Q: The target is the AMP-dependent synthetase/ligase domain-containing protein from Onchocercidae.

Target sequence: MSTTPIAKAFSMIYVEELDNSCEMTVSHDDVMNGVSLIAEKLASYRNCLVAVVLPKHPAFVSAILGFIFRILETKNCFVCCSSIEMANSYRSAAVSCIISTIATEDNQLSMNIHGLQISFHHNGYYCLDEFGKDKICYLITTSGTLGERKEILVPYSCIMPNIWDFRSEFPIL

Starting minibinder sequence: PLSREEIKRELEEFRDRLPEFKDDRDTLVRFAIILFGLMMEADPKDIKKLAKEFLEENREKFKEKVFRMMMIIVEMMFPNQ

Predicted starting complex, target first:
Amino acid sequence: MSTTPIAKAFSMIYVEELDNSCEMTVSHDDVMNGVSLIAEKLASYRNCLVAVVLPKHPAFVSAILGFIFRILETKNCFVCCSSIEMANSYRSAAVSCIISTIATEDNQLSMNIHGLQISFHHNGYYCLDEFGKDKICYLITTSGTLGERKEILVPYSCIMPNIWDFRSEFPIL
Amino acid sequence: PLSREEIKRELEEFRDRLPEFKDDRDTLVRFAIILFGLMMEADPKDIKKLAKEFLEENREKFKEKVFRMMMIIVEMMFPNQ
């Protein structure tokens, strides 16, 4: 496809590689419907690490936005991973829920978002470590000085110092 | 793949269309969609660097909360350095 990224952004276009694959379009309203569905499935997790293991697909955007639009309500921590193995490898916190394309036996933990079948793999309710009264917003990894992998937990206070000022601007989906 | 100049141009087009957006929620959604479009066509390291530079250079055009949430979107969509 040769259209510009901004033109794609107002219609979100991607290519699904199948024997008869074609260019697919996902509207802004479709993205928001996916956001609402994902946010509802995540509604029971509070102060938990949630891992997203999704391909380059519009459902990934809906997952990111579903997390962000409920961030003040849930205070969940988010991490993007390339694999389920990586999602299960963090030392700083146990992952409570993995969103992936791997099928589960429970149909209520699965949904179709923009043509991608995704599942919510519940591992448990593992509260993140407390840092005083501050909650953790996301986890990133870096290489240490000696080449070791380091995990950095970024607290909400680094991002939203005046959280009460934001609550009226992001109504519940 | 898109060049760094092409990535910058797409982000500047987003900035120039800010008056067209309904509200802050719509702005965040469209920003995420543009980053996804760039993800399909460009090096993620270039996208991350240029998106962060874009946000800092245009900080005055965004409410503090929106700016910070846009930074979170960049970090979540492009988690590696």

A: All structures and effects discussed here come from computation, and none has been measured in an experiment.

Q: What do L2V and I33N do together in the binder?

A: They make it a poorer predicted binder. I33, on helix 2, lies against target A9 and M12, whereas N33 hydrogen-bonds to the backbone of target F10. Binder loop residue 2 moves from target P5 to I6. The new bond may not repay the lost nonpolar contact, though either mutation could be responsible.

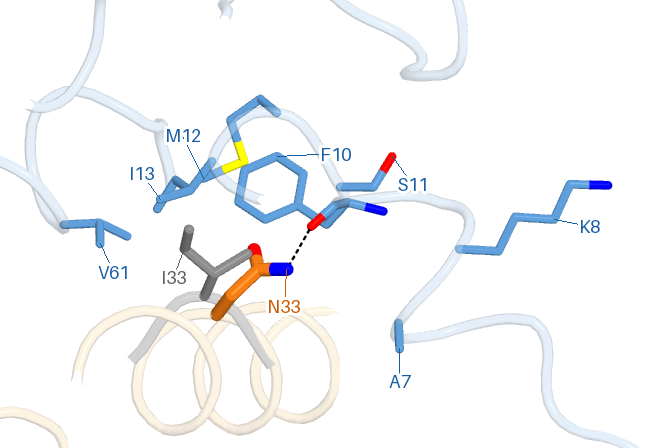
I33N near target F10 and M12, with the old side chain gray, the new one orange and target residues blue. Here and below, any dashes link polar atoms that lie close in one sampled model; the text goes by what most predictions agree on, which may be fewer bonds.

Q: What about I72F in the starting design?

A: Computed binding goes down. I72, on helix 4, touches target I68 and I159. The ring keeps both and adds target F67, I71, C137, Y138 and M160. Touching more residues need not mean fitting better, and the ring may crowd this site.

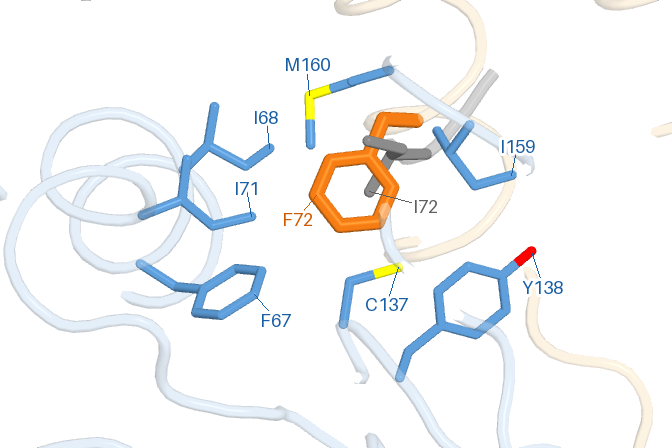
I72F among target F67, I68, I71, Y138 and I159.

Q: How does R68K fare?

A: It is predicted to bind worse. R68, on helix 4, only grazes target I159, M160 and P161, and lysine keeps the charge while losing the brush with M160. Such faint contacts do not really explain the result.

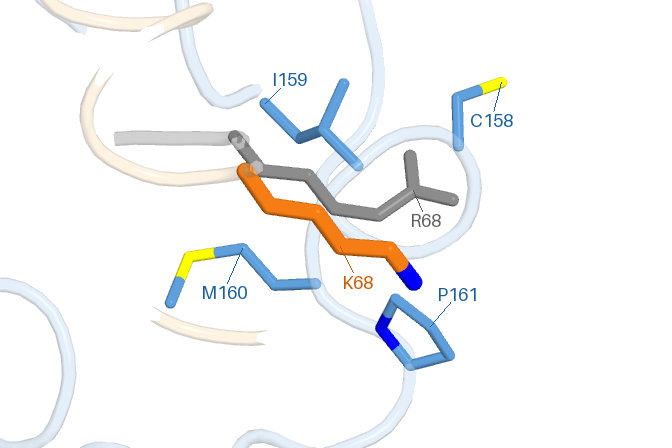
R68K beside target I159, M160 and P161.

Q: And F21M with I73W?

A: The calculation strongly disfavors this variant and cannot place it reliably on the target. Beforehand, binder loop residue F21 rests on target F10, and I73, on helix 4, meets target I68. Tryptophan may be too bulky between the helices, or the ring at 21 may be missed.

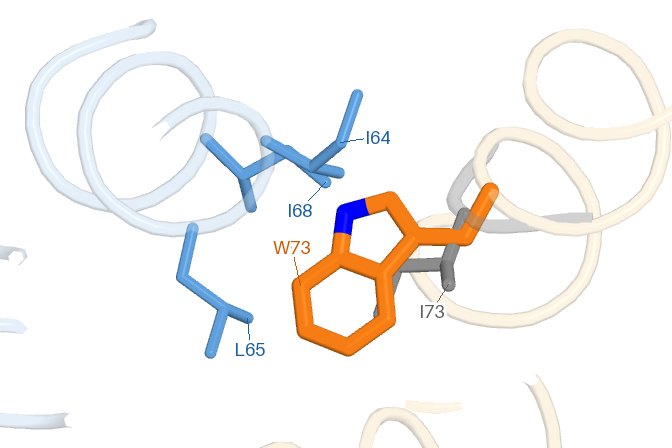
I73W laid onto the earlier design's pose, near target I64, L65 and I68.

Q: What happens with K65E and P79I?

A: Computed binding goes up, making this the best design so far. P79, in the loop after helix 4, only skims target C80 and I140, while I79 settles against target F78, Y138 and I140. On helix 4, K65 touches target F166, E169 and F170, of which E65 keeps only F166. A branched hydrophobic side chain plausibly suits those target strands, but neither mutation is tested alone. Both are carried forward.

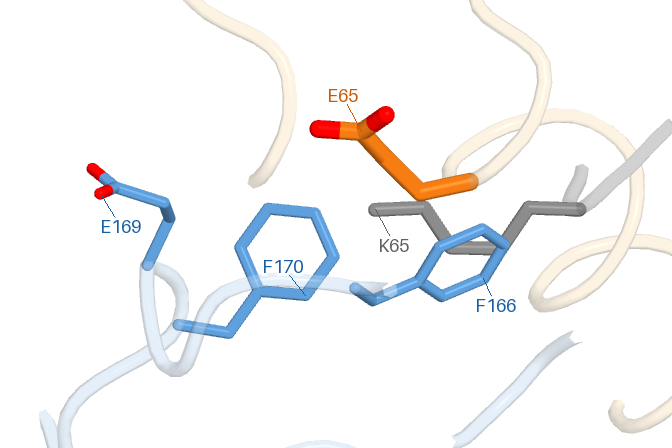
K65E beside target F166, E169 and F170.

Q: What does M39I do on that background?

A: It is expected to hurt. Either side chain at this helix 2 position touches target K56. Elsewhere, binder M40 loses target K56, binder I79 loses target Y138, and binder E65 comes close to the like-charged target E169. The branched residue may shift how the binder sits.

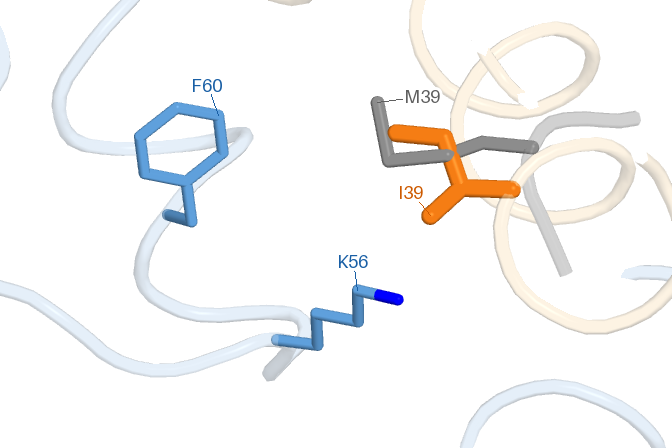
M39I near target K56 and F60.

Q: What about R9M together with M76Y?

A: This is a far poorer predicted binder, with no dependable bound structure. R9, on helix 1, has no steady target contact, but M76, on helix 4, nestles among target I64, F67, I68 and F78. A rigid ring with a hydroxyl probably suits that hydrophobic pocket less than flexible methionine, although R9M cannot be excluded.

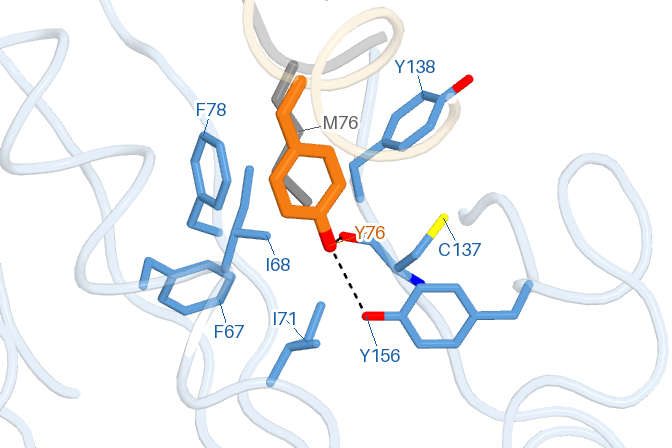
M76Y among target F67, I68, F78 and Y138.

Q: How does E65M compare?

A: The calculation favors it, and it joins the best design so far. Where E65 touches target F166 alone, M65 reaches both F166 and F170. An uncharged, flexible side chain likely suits these aromatic rings, and it also removes a negative charge from the vicinity of target E169.

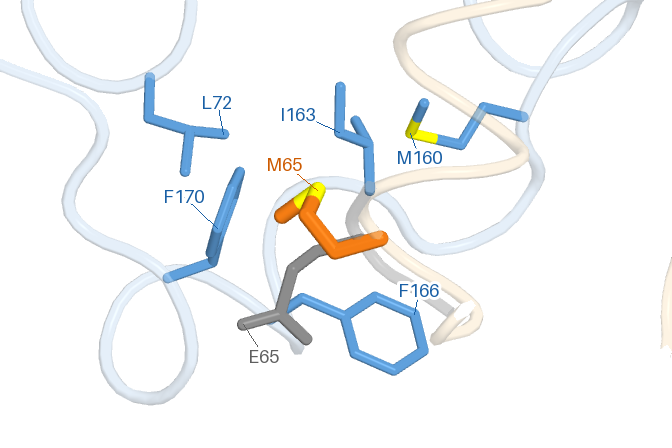
E65M near target L72, F166 and F170.

Q: And if M65E is combined with I72F?

A: The variant is predicted to bind worse. E65 gives up target F170 and sits near the negative target E169. F72 adds target I71, C137 and Y138, while binder I73 loses target I68. This agrees with the separate comparisons, which prefer methionine at 65 and isoleucine at 72.

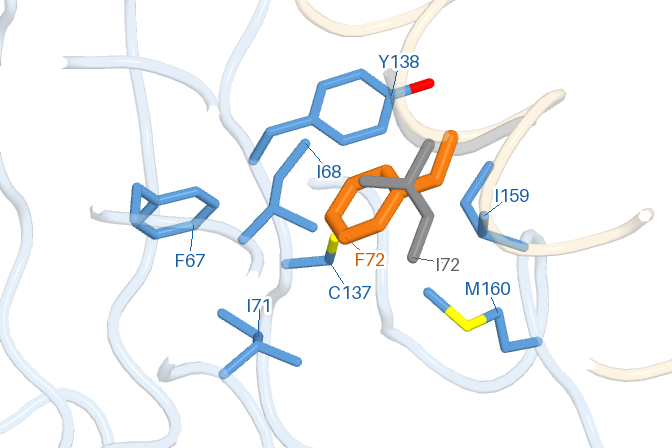
I72F among target I68, I71, C137, Y138 and M160.

Q: What comes of L38T with E41G?

A: Computed binding drops steeply, and the binder's placement becomes uncertain. Both positions are on helix 2, where L38 has no lasting target contact and E41 just brushes target P5, so direct contacts explain little. Threonine and especially glycine are poorer helix formers and may unsettle the binder itself.

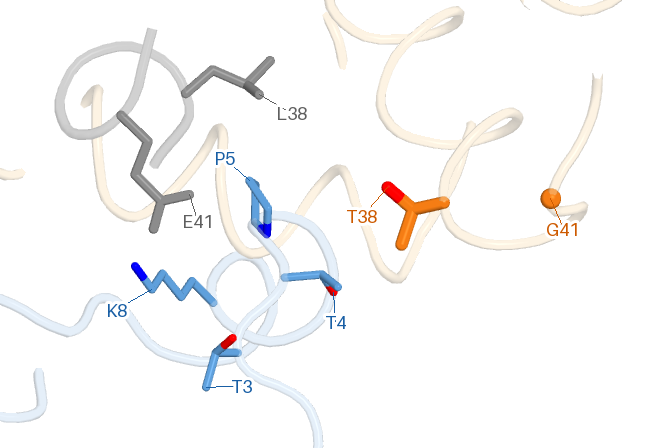
E41G and L38T laid onto the earlier design's pose, near target P5 and K8.

Q: What is the result for I34Y?

A: It is expected to hurt a great deal. I34, on helix 2, leans on target I6, and no trustworthy bound arrangement emerges with tyrosine. The space against that target helix may be too tight for a large ring.

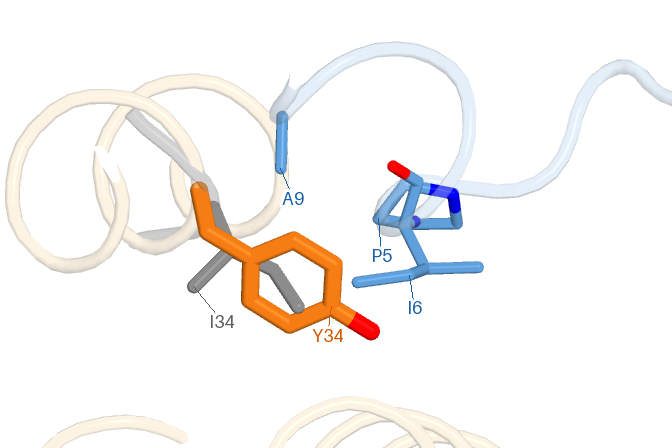
I34Y laid onto the earlier design's pose, beside target P5, I6 and A9.

Q: How about R68M?

A: Predicted binding is about the same, so R68 stays. Methionine keeps the contact with target M160 and adds I163, while binder M65 and M69 pick up target L72. The positive charge seems dispensable in this design, yet the extra nonpolar contact brings no clear gain.

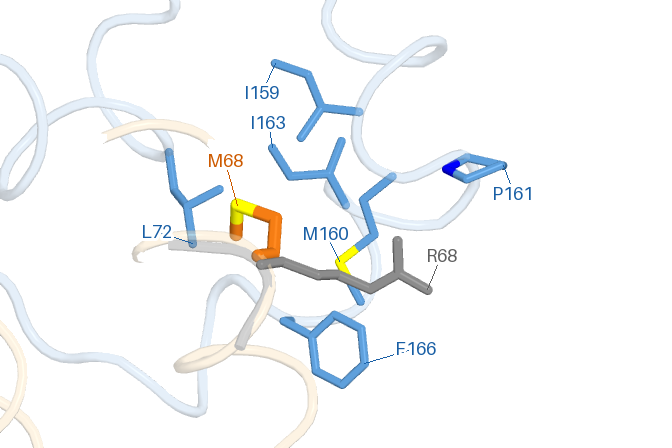
R68M near target M160, I163 and F166.

Q: What does L38N do on its own?

A: The variant is predicted to bind far worse. Neither side chain steadily touches the target, but the binder shifts: its E10 and I34 lose target I6, and its R30 loses target H28. Leucine probably supports the binder's own fold in a way that polar asparagine cannot, which would also fit the variant containing L38T.

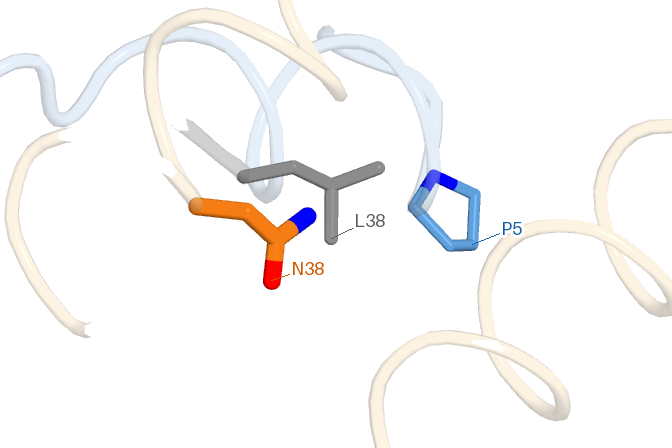
L38N with target P5.

Q: And L2Q with V29M?

A: Computed binding is essentially unchanged, and neither is kept. V29, on helix 2, touches target H28, M32, L65 and F69, and methionine retains all but F69. Q2 grazes target P5, where L2 has no steady partner. Position 29 appears to tolerate a longer nonpolar side chain.

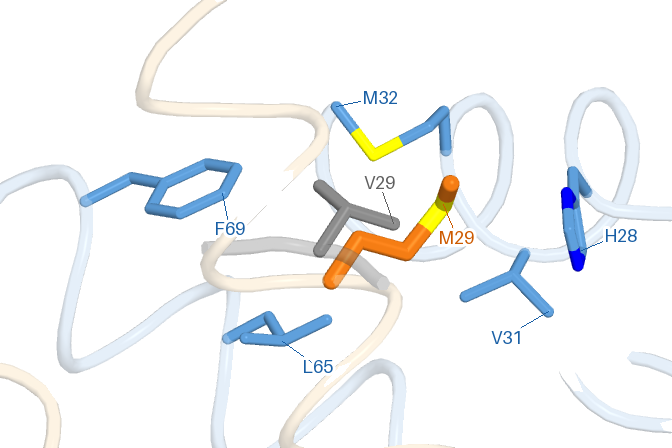
V29M among target H28, M32, L65 and F69.

Q: What follows from R25M and I72R?

A: They give a much poorer predicted binder, which finds no reliable position on the target. Beforehand, R25, on helix 2, lies on target F69, and I72 sits among target I68, I159 and M160. Burying a charge in that hydrophobic patch is a likely cause, though R25M may contribute.

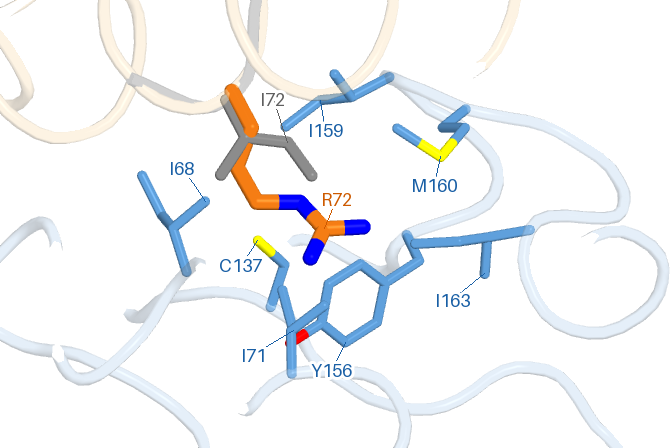
I72R laid onto the earlier design's pose, among target I68, I159 and M160.

Q: What about M65E paired with M69F?

A: This is a better predicted binder and becomes the best design so far, with both mutations kept. M69, on helix 4, touches target I68 and M160. F69 holds those and adds target I71, L72, F166 and F170, while E65 touches F166 and F170 as M65 does. M65E alone would simply restore an earlier, less favored design, so the gain points to M69F, whose ring seems to fill a broad hydrophobic hollow.

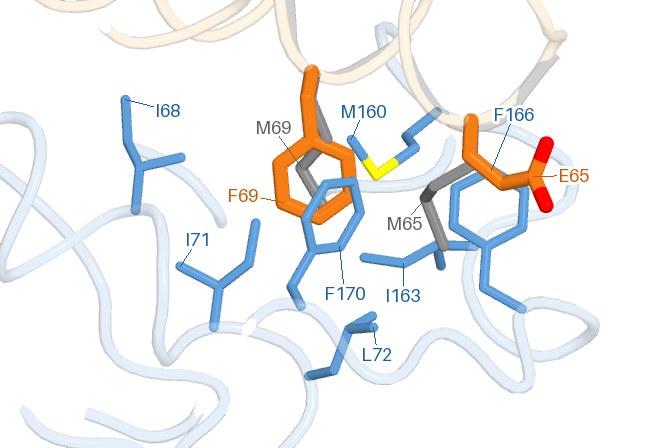
M69F and M65E among target I68, I71, L72, F166 and F170.

Q: How do I33L and F69M fare from there?

A: Computed binding falls sharply. M69 lacks the ring's contacts with target I68 and F166. L33 keeps target V31 but trades M12 and H28 for A9, and binder F36 also loses target M12. Undoing F69 is already expected to hurt, and leucine's different branching may add to the cost.

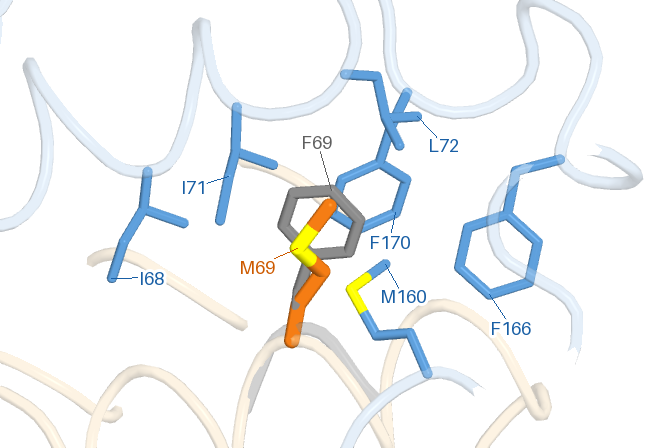
F69M among target I68, L72, M160 and F166.

Q: And D26E with L28V?

A: The pair is heavily disfavored by the calculation. On helix 2, D26 hydrogen-bonds to target H28, whereas the longer E26 merely touches it. Binder V28 keeps leucine's contact with target F69 and adds F170. Farther away, binder N80 loses its hydrogen bond to the backbone of target C80. The lost bonds may explain the drop, but the two mutations are not separated.

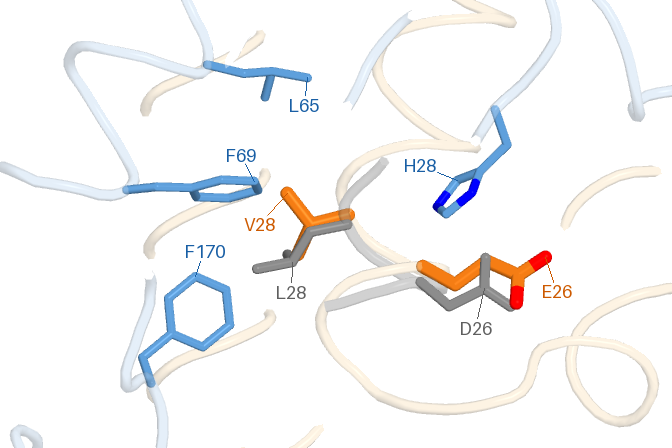
L28V and D26E near target H28, F69 and F170.

Q: Which design is the best overall?

A: The one carrying K65E, M69F and P79I, which is predicted to bind far better than the start and has a confidently modelled interface.

Final sequence: PLSREEIKRELEEFRDRLPEFKDDRDTLVRFAIILFGLMMEADPKDIKKLAKEFLEENREKFKEEVFRFMMIIVEMMFINQ

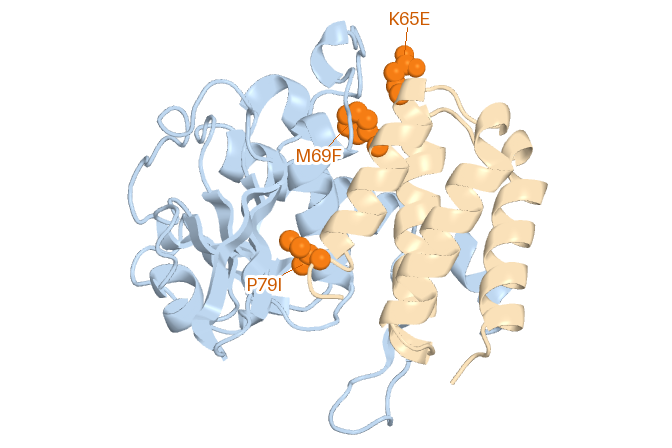
The whole final complex, with the target pale blue, the binder pale orange and side chains that differ from the start as orange spheres.

Q: What does this target want from a binder?

A: The predictions favor a mostly hydrophobic face built from helices 2 and 4, with each side chain sized to its site. On helix 4, that means phenylalanine at 69, reaching target L72, F166 and F170, but isoleucine over phenylalanine at 72. Binder I73 and M76 cover the target helix around I68, and I79 extends the nonpolar face to target F78, Y138 and I140. At 65, methionine is preferred to glutamate alongside binder M69, though it is untested alongside F69.

On helix 2, the favored design has nonpolar V29, I33 and F36 across target M12, V31 and V61, unbranched M39 at target K56, and short D26 hydrogen-bonded to target H28. It also keeps L38, apparently for the binder's own structure.

The calculation disfavors tyrosine at 34, asparagine at 38, isoleucine at 39 and lysine at 68. Less certainly, because the evidence comes from paired mutations, it argues against large rings at 73 and 76, a charge at 72, glycine within helix 2, and even modest changes at 26, 28 and 33. Extra contacts appear to help only where the side chain fits.